A tryptophan on one helix of the target is the landmark of this site, a broad aromatic surface with alanines and acidic residues around it. The target is a thermonuclease family protein from Myxosarcina sp. GI1, and the binder is a 68-residue minibinder with two helices and an acidic tail. All structures and effects here come from computational prediction, and real binding may differ.

Target sequence: MILFDFGKTKRNILSQSMKAKAKLFLFYLRYRKPLILISGAIALISTSSYFWLEYKSRSIKYNPWQVVEVKSGDRFTVVRDNETQTVQLCGITAAGEEARDYLRSLVNKSDGTVQLKKRKETYEAWMLLKPDFESQIHLNTWMVEKGMARHDEQNSSHCLSNEALGWAEAVAKEDKLGIWK

Starting binder: MTEEEKEKKEAMLELISIMFAMAYELRKSGNPEAAKEVRKIIDILFWELFLNDDDDDDDDEPEEEKKQ

This is the structural model for those sequences.
Amino acid sequence: MILFDFGKTKRNILSQSMKAKAKLFLFYLRYRKPLILISGAIALISTSSYFWLEYKSRSIKYNPWQVVEVKSGDRFTVVRDNETQTVQLCGITAAGEEARDYLRSLVNKSDGTVQLKKRKETYEAWMLLKPDFESQIHLNTWMVEKGMARHDEQNSSHCLSNEALGWAEAVAKEDKLGIWK
Amino acid sequence: MTEEEKEKKEAMLELISIMFAMAYELRKSGNPEAAKEVRKIIDILFWELFLNDDDDDDDDEPEEEKKQ
């Protein structure tokens, strides 16, 4: 037995290890998307059960504002009980008349009604867009998902919706909506 | 807000983000109708987060400016 035979044996062992690693990597790449979807479904079921139990122990706070003027696609004026505020939507920027007109159309579908949650000097907002929707939609992510606003990454770290705004922008870009045409 | 409540809030926000990522992948794979159903669930979760968030410096009493 000579060194040449040992060299051949070492290369065969190393080649088998490399083939095994390549197969595991290709298996991971091939099934990564289904695994993500399955994990998401399990998390959804678990989270829904948890929130159902918490919901039973809490009262619902519903106290909407009325929109009286749409200034831009990310800014509007509201009133409630003779109190007036200017609302800047958290974590987004929208410019131009298209975005403003789009937001105005949403306000019309909501009969001017909006729910607000303050985050520092800006707001998270929800609207019920009749008759097309049966539940409240999150306005900030909706404006971005439809390509009417951008995710303002530099000024959004305090927003509830910060990470979701990034994904909403990815959706708008993929669909080439609004400012992403 | 307790440490437990903070963890629950952060877990809920992470779930919402994962579901947005799922909706994005469904659109890319040619299934926009499924992505629309996922968005409906996302909005339910966002609304539940809002209704259960005790951590706001709650704004419903606007400081307001009396006049105008």

That tryptophan is W167. The binder's first helix lies against it, the second reaches the target's H138 and W126, and the tail passes K117 and R119. Residues numbered above 68 are the target's, and lower numbers are the binder's unless I say otherwise. Each variant is compared with the parent, meaning the best design so far.

S17N is predicted to leave the design a stronger binder. Serine on the first helix already touches E163 and hydrogen-bonds to it. Asparagine keeps this and, as the pose adjusts, also bonds to the backbone of A164, so its longer polar reach probably explains the gain. This variant becomes the parent.

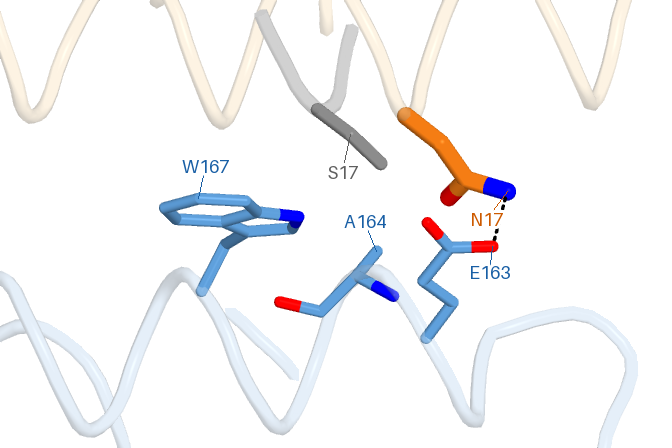
S17N near E163, A164 and W167, with the old side chain gray, the new one orange and target residues blue. Each close-up shows one of several predicted models, with close polar atoms joined by dashes; some don't hold up in repeat predictions, and the text doesn't count them.

K36L+K40R+L51F is a predicted loss for binding. Positions 36 and 40 have no lasting hold on the target with either side chain. At 51, on the second helix, phenylalanine adds L116 and K117 to leucine's contacts with Q115 and W126, but the binder shifts and D58 leaves K118. Extra contact at one position evidently does not guarantee a better complex, and the parent stays.

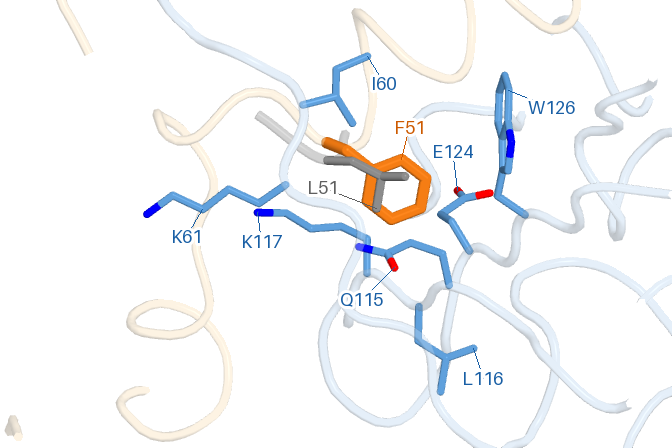
L51F with the target's Q115, L116, K117 and W126.

With L15W+Y24S, predicted affinity falls sharply, and no reliable complex emerges. L15 only grazes the target's L44, whereas Y24 spreads its ring across W167, A170, V171 and E174. Serine cannot cover that patch, which is the likelier cause, though the bulky new tryptophan may contribute.

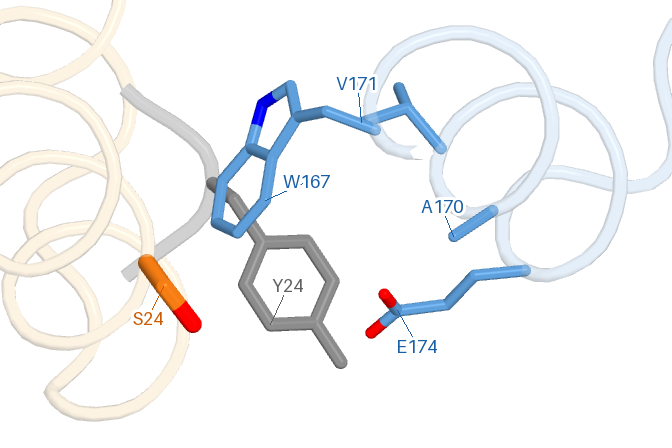
Y24S with W167, A170, V171 and E174.

Y24E+D57N leaves a far weaker binder in the model, again without a trustworthy placement. Glutamate would replace the ring with a negative charge beside E174, while asparagine gives up the tail's salt bridge from D57 to R119. Neither substitution is isolated, but both variants lacking Y24 suggest that the ring matters. Neither variant is kept.

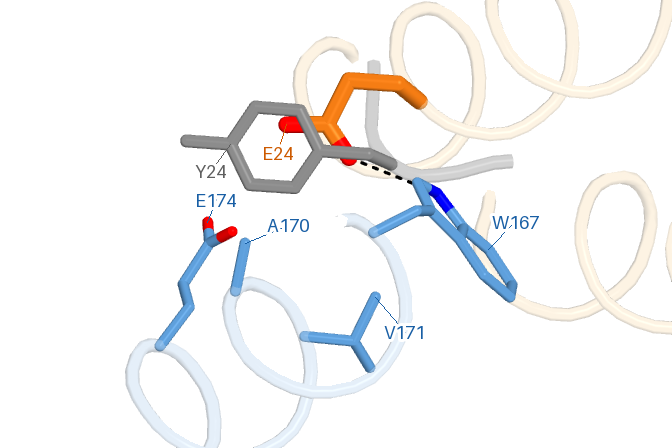
Y24E with W167, A170, V171 and E174.

N17F is a large predicted loss, and the binder's position becomes uncertain. A phenyl ring cannot make asparagine's hydrogen bonds to E163 and the A164 backbone, and it may be too big for the space.

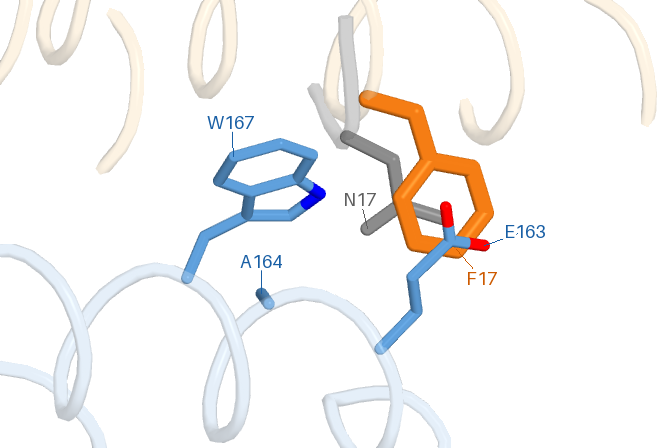
N17F, laid onto the parent's pose, near E163, A164 and W167.

With N17Y, affinity will probably drop steeply. Tyrosine still touches E163, but the hydrogen bonds disappear, the pose moves and D58 loses K118. A hydroxyl does not rescue the ring, so this position seems to need a compact polar side chain. N17 stays.

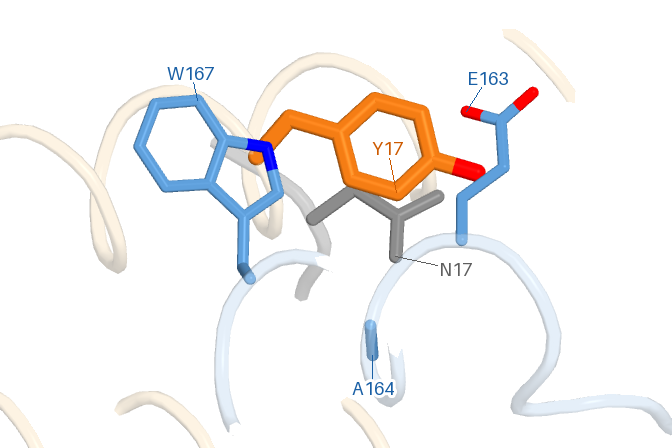
N17Y near E163, A164 and W167.

D54K+D55P should leave a stronger binder, by prediction. In the tail, D54 had a salt bridge to the target's K61, and D55 a backbone hydrogen bond to K117. The salt bridge goes, K54 takes over the backbone bond, and P55 has no stable partner. The contacts do not explain the gain, although proline might stiffen the loop. Both substitutions carry forward.

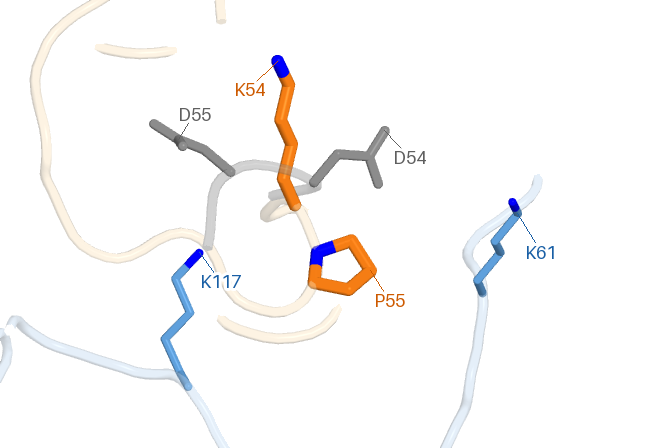
D54K+D55P with the target's K61 and K117.

K28R+L49I+D59T is a computed gain for binding. Arginine rests against E174 as lysine did, and positions 49 and 59 stay clear of the target. The pose shifts, bringing Y24 against E174 and R39 against T141, while F50 leaves K117 and L51 leaves the target's I60. The benefit may lie in this reseating, with no single substitution identifiable as the cause. This is the new parent.

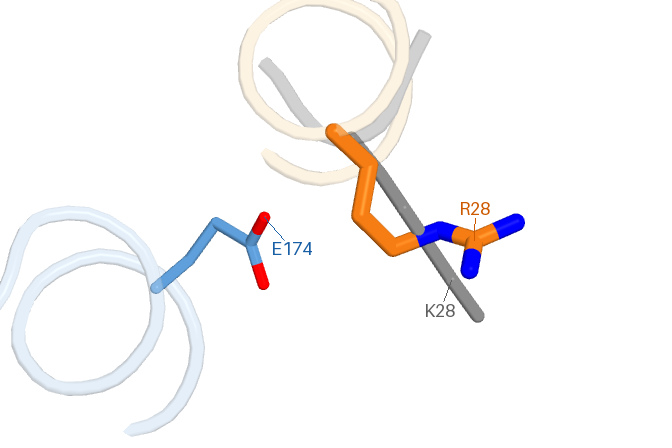
K28R beside E174.

With R27K+R28Y, expected affinity decreases. On the first helix, R27 forms salt bridges to both E145 and D175 and touches V171, while lysine retains only the D175 bridge. Y28 adds hydrogen bonds to D175 and the V171 backbone, but the binder moves, separating Y24 from E174 and breaking the bond from R39 to the H138 backbone. Those losses seem to outweigh the additions, and the parent stands.

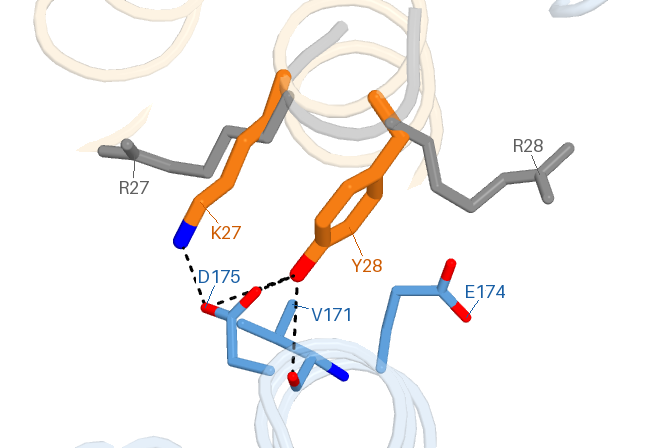
R27K+R28Y near V171, E174 and D175, with the old binder laid onto the new pose.

D53E+K67E leaves a stronger binder in the prediction. Aspartate at the start of the tail paired with K117. The longer glutamate still touches K117 but pairs with R119, and makes a backbone hydrogen bond to the target's Y62. As the pose changes, F46 and I49 meet L160, and E48 pairs with the target's R58. Position 67 stays off the interface, making D53E the more plausible contributor. Both are kept.

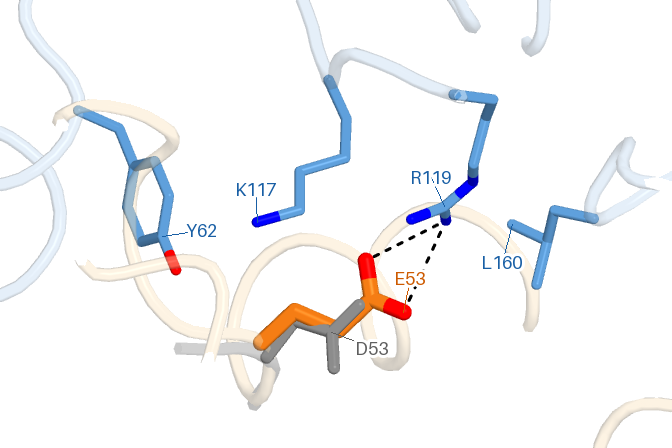
D53E with the target's Y62, K117, R119 and L160.

M12L+A21G+A23H+K66I is a modelled gain. Alanine 23 had no steady partner, but histidine reaches from the first helix to V171 and hydrogen-bonds to E145. R27 gives up its E145 bridge, and E48 its bridge to the target's R58, while F46 gains A164. Glycine 21 only brushes W167, where alanine sat against it, and positions 12 and 66 remain uninvolved. H23 is a tempting explanation, but it is not tested alone. All four enter the parent.

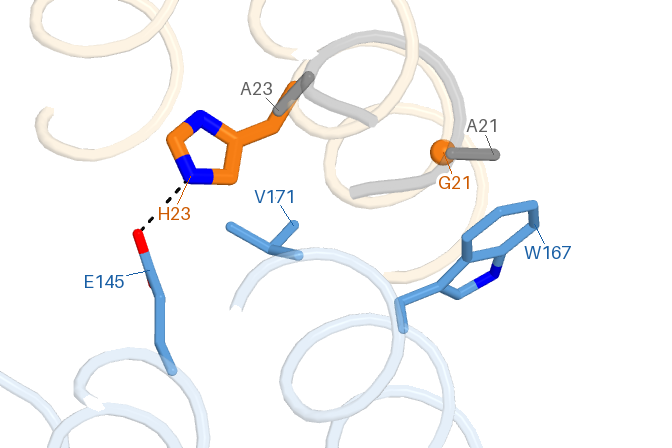
A23H and A21G with E145, W167 and V171.

With L13D+N17K+F50M+L51F, predicted affinity plunges and the model cannot place the binder reliably. Aspartate puts a charge where L13 meets the greasy L160. Lysine disturbs position 17, where asparagine bonds to E163, A164 and now W167. Methionine removes the ring lying against the target's Y62, Q115, K117 and W126, while L51 had only glancing contacts to lose. Several of these could be responsible, and none is kept.

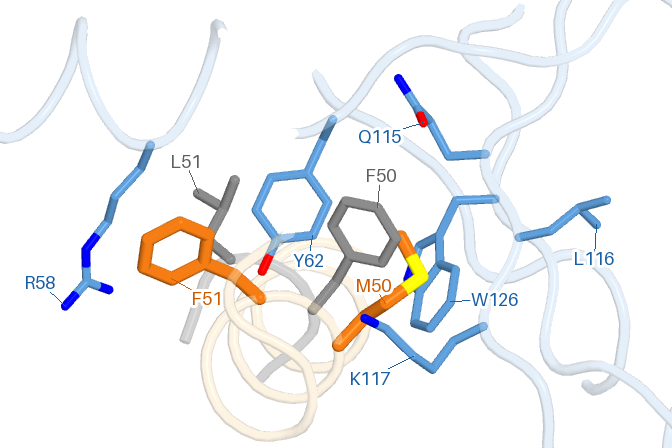
F50M and L51F, laid onto the parent's pose, near the target's Y62, Q115, K117 and W126.

R27K+R28K is expected to leave an equally good binder. K27 preserves the V171 contact and the D175 salt bridge, and K28 lies against E174 just as arginine does. Either basic residue appears to suit this acidic edge, and the parent is unchanged.

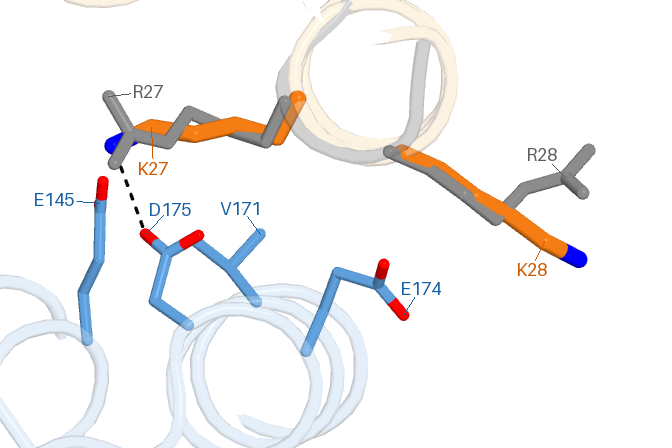
R27K+R28K with E145, V171, E174 and D175.

E63V is binding-neutral in the model. Neither side chain engages the target from this far along the tail, and P55 losing touch with the target's K61 makes no apparent difference. The parent keeps E63.

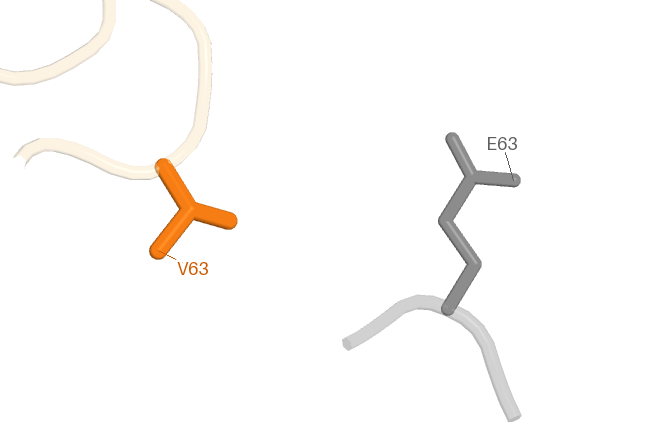
E63V, with the old binder laid onto the new pose and no target residue close enough to draw.

With F46Q+E53D, affinity is expected to fall a long way, with no dependable complex. F46 sits among H138, T141, L160, S161 and A164, where glutamine offers much less nonpolar surface. Shortening E53 also risks its links to R119 and the target's Y62. Since earlier parents dock with D53, I suspect the missing ring more. The variant is dropped.

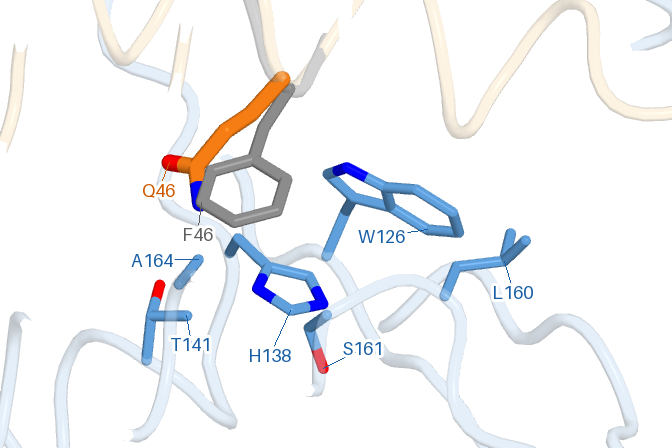
F46Q among H138, T141, L160, S161 and A164.

F20R+F50L+E53D+P55K leaves a much weaker binder in the prediction, and its placement is again unresolved. F20 nestles among T141, A164, W167 and A168, a largely nonpolar spot that should suit arginine poorly. The variant also removes the F50 ring, shortens E53 and replaces a proline that now touches the target's K61 and Y62. The blame cannot be divided, and the parent stays.

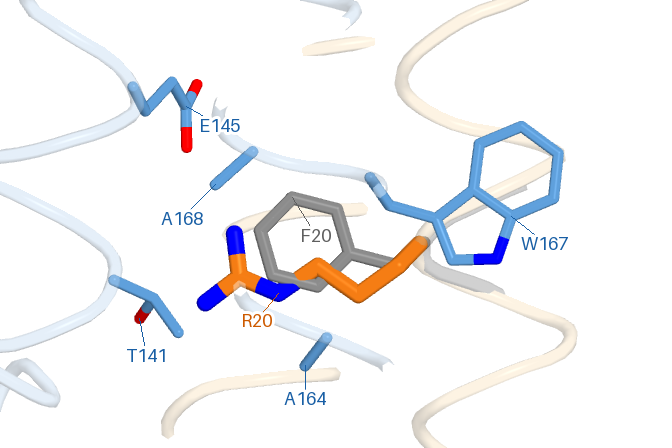
F20R, laid onto the parent's pose, with T141, A164, W167 and A168.

With R27K, predicted affinity stays about where it is. Lysine keeps the V171 contact and D175 salt bridge. The earlier loss with R27K+R28Y may therefore reflect the tyrosine, or the fact that R27 then also held E145, which H23 now engages. The parent retains arginine.

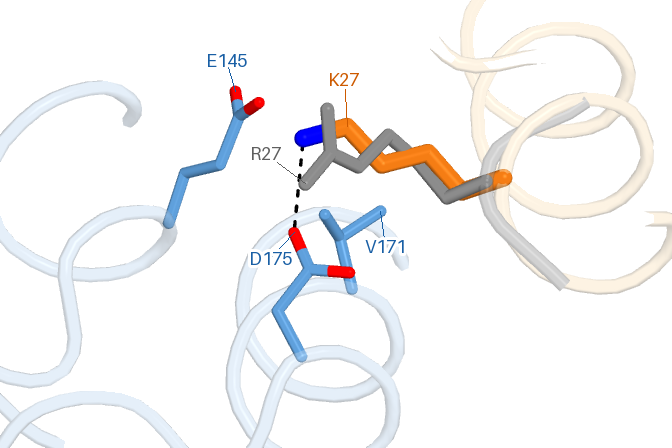
R27K with E145, V171 and D175.

The best design is thus the parent produced by M12L+A21G+A23H+K66I, which also carries S17N, K28R, L49I, D53E, D54K, D55P, D59T and K67E. It is predicted to bind far better than the start, with a confidently modelled interface.

Final binder: MTEEEKEKKEALLELINIMFGMHYELRRSGNPEAAKEVRKIIDILFWEIFLNEKPDDDTDEPEEEIEQ

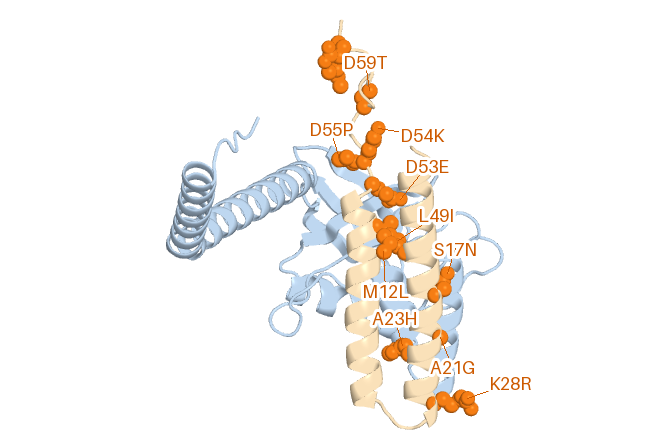
The final complex, with the target pale blue, the binder pale orange and side chains that differ from the start as orange spheres.

For this target, the predictions favor an aromatic core: F20 and Y24 against W167, F46 between H138 and L160, and W47 and F50 by Q115 and W126, with nonpolar L13 and I49 on L160. Every variant replacing F20, Y24, F46 or F50 fares far worse, though always alongside other substitutions. The clearest single preference is at 17, where asparagine does best and aromatic rings are to be avoided.

Around that core, the favored design matches the target's polar groups. H23 and R39 engage E145, D43 bonds to the H138 backbone, and either arginine or lysine serves at 27 and 28, facing D175 and E174. In the tail, acidic E53, D56 and D57 pair with R119, K117 and R80, while position 63 seems to matter little. The predictions discourage trading core rings for small or charged side chains, and adding bulk at 28 or 51, where new contacts come with a shifted pose and lost contacts elsewhere.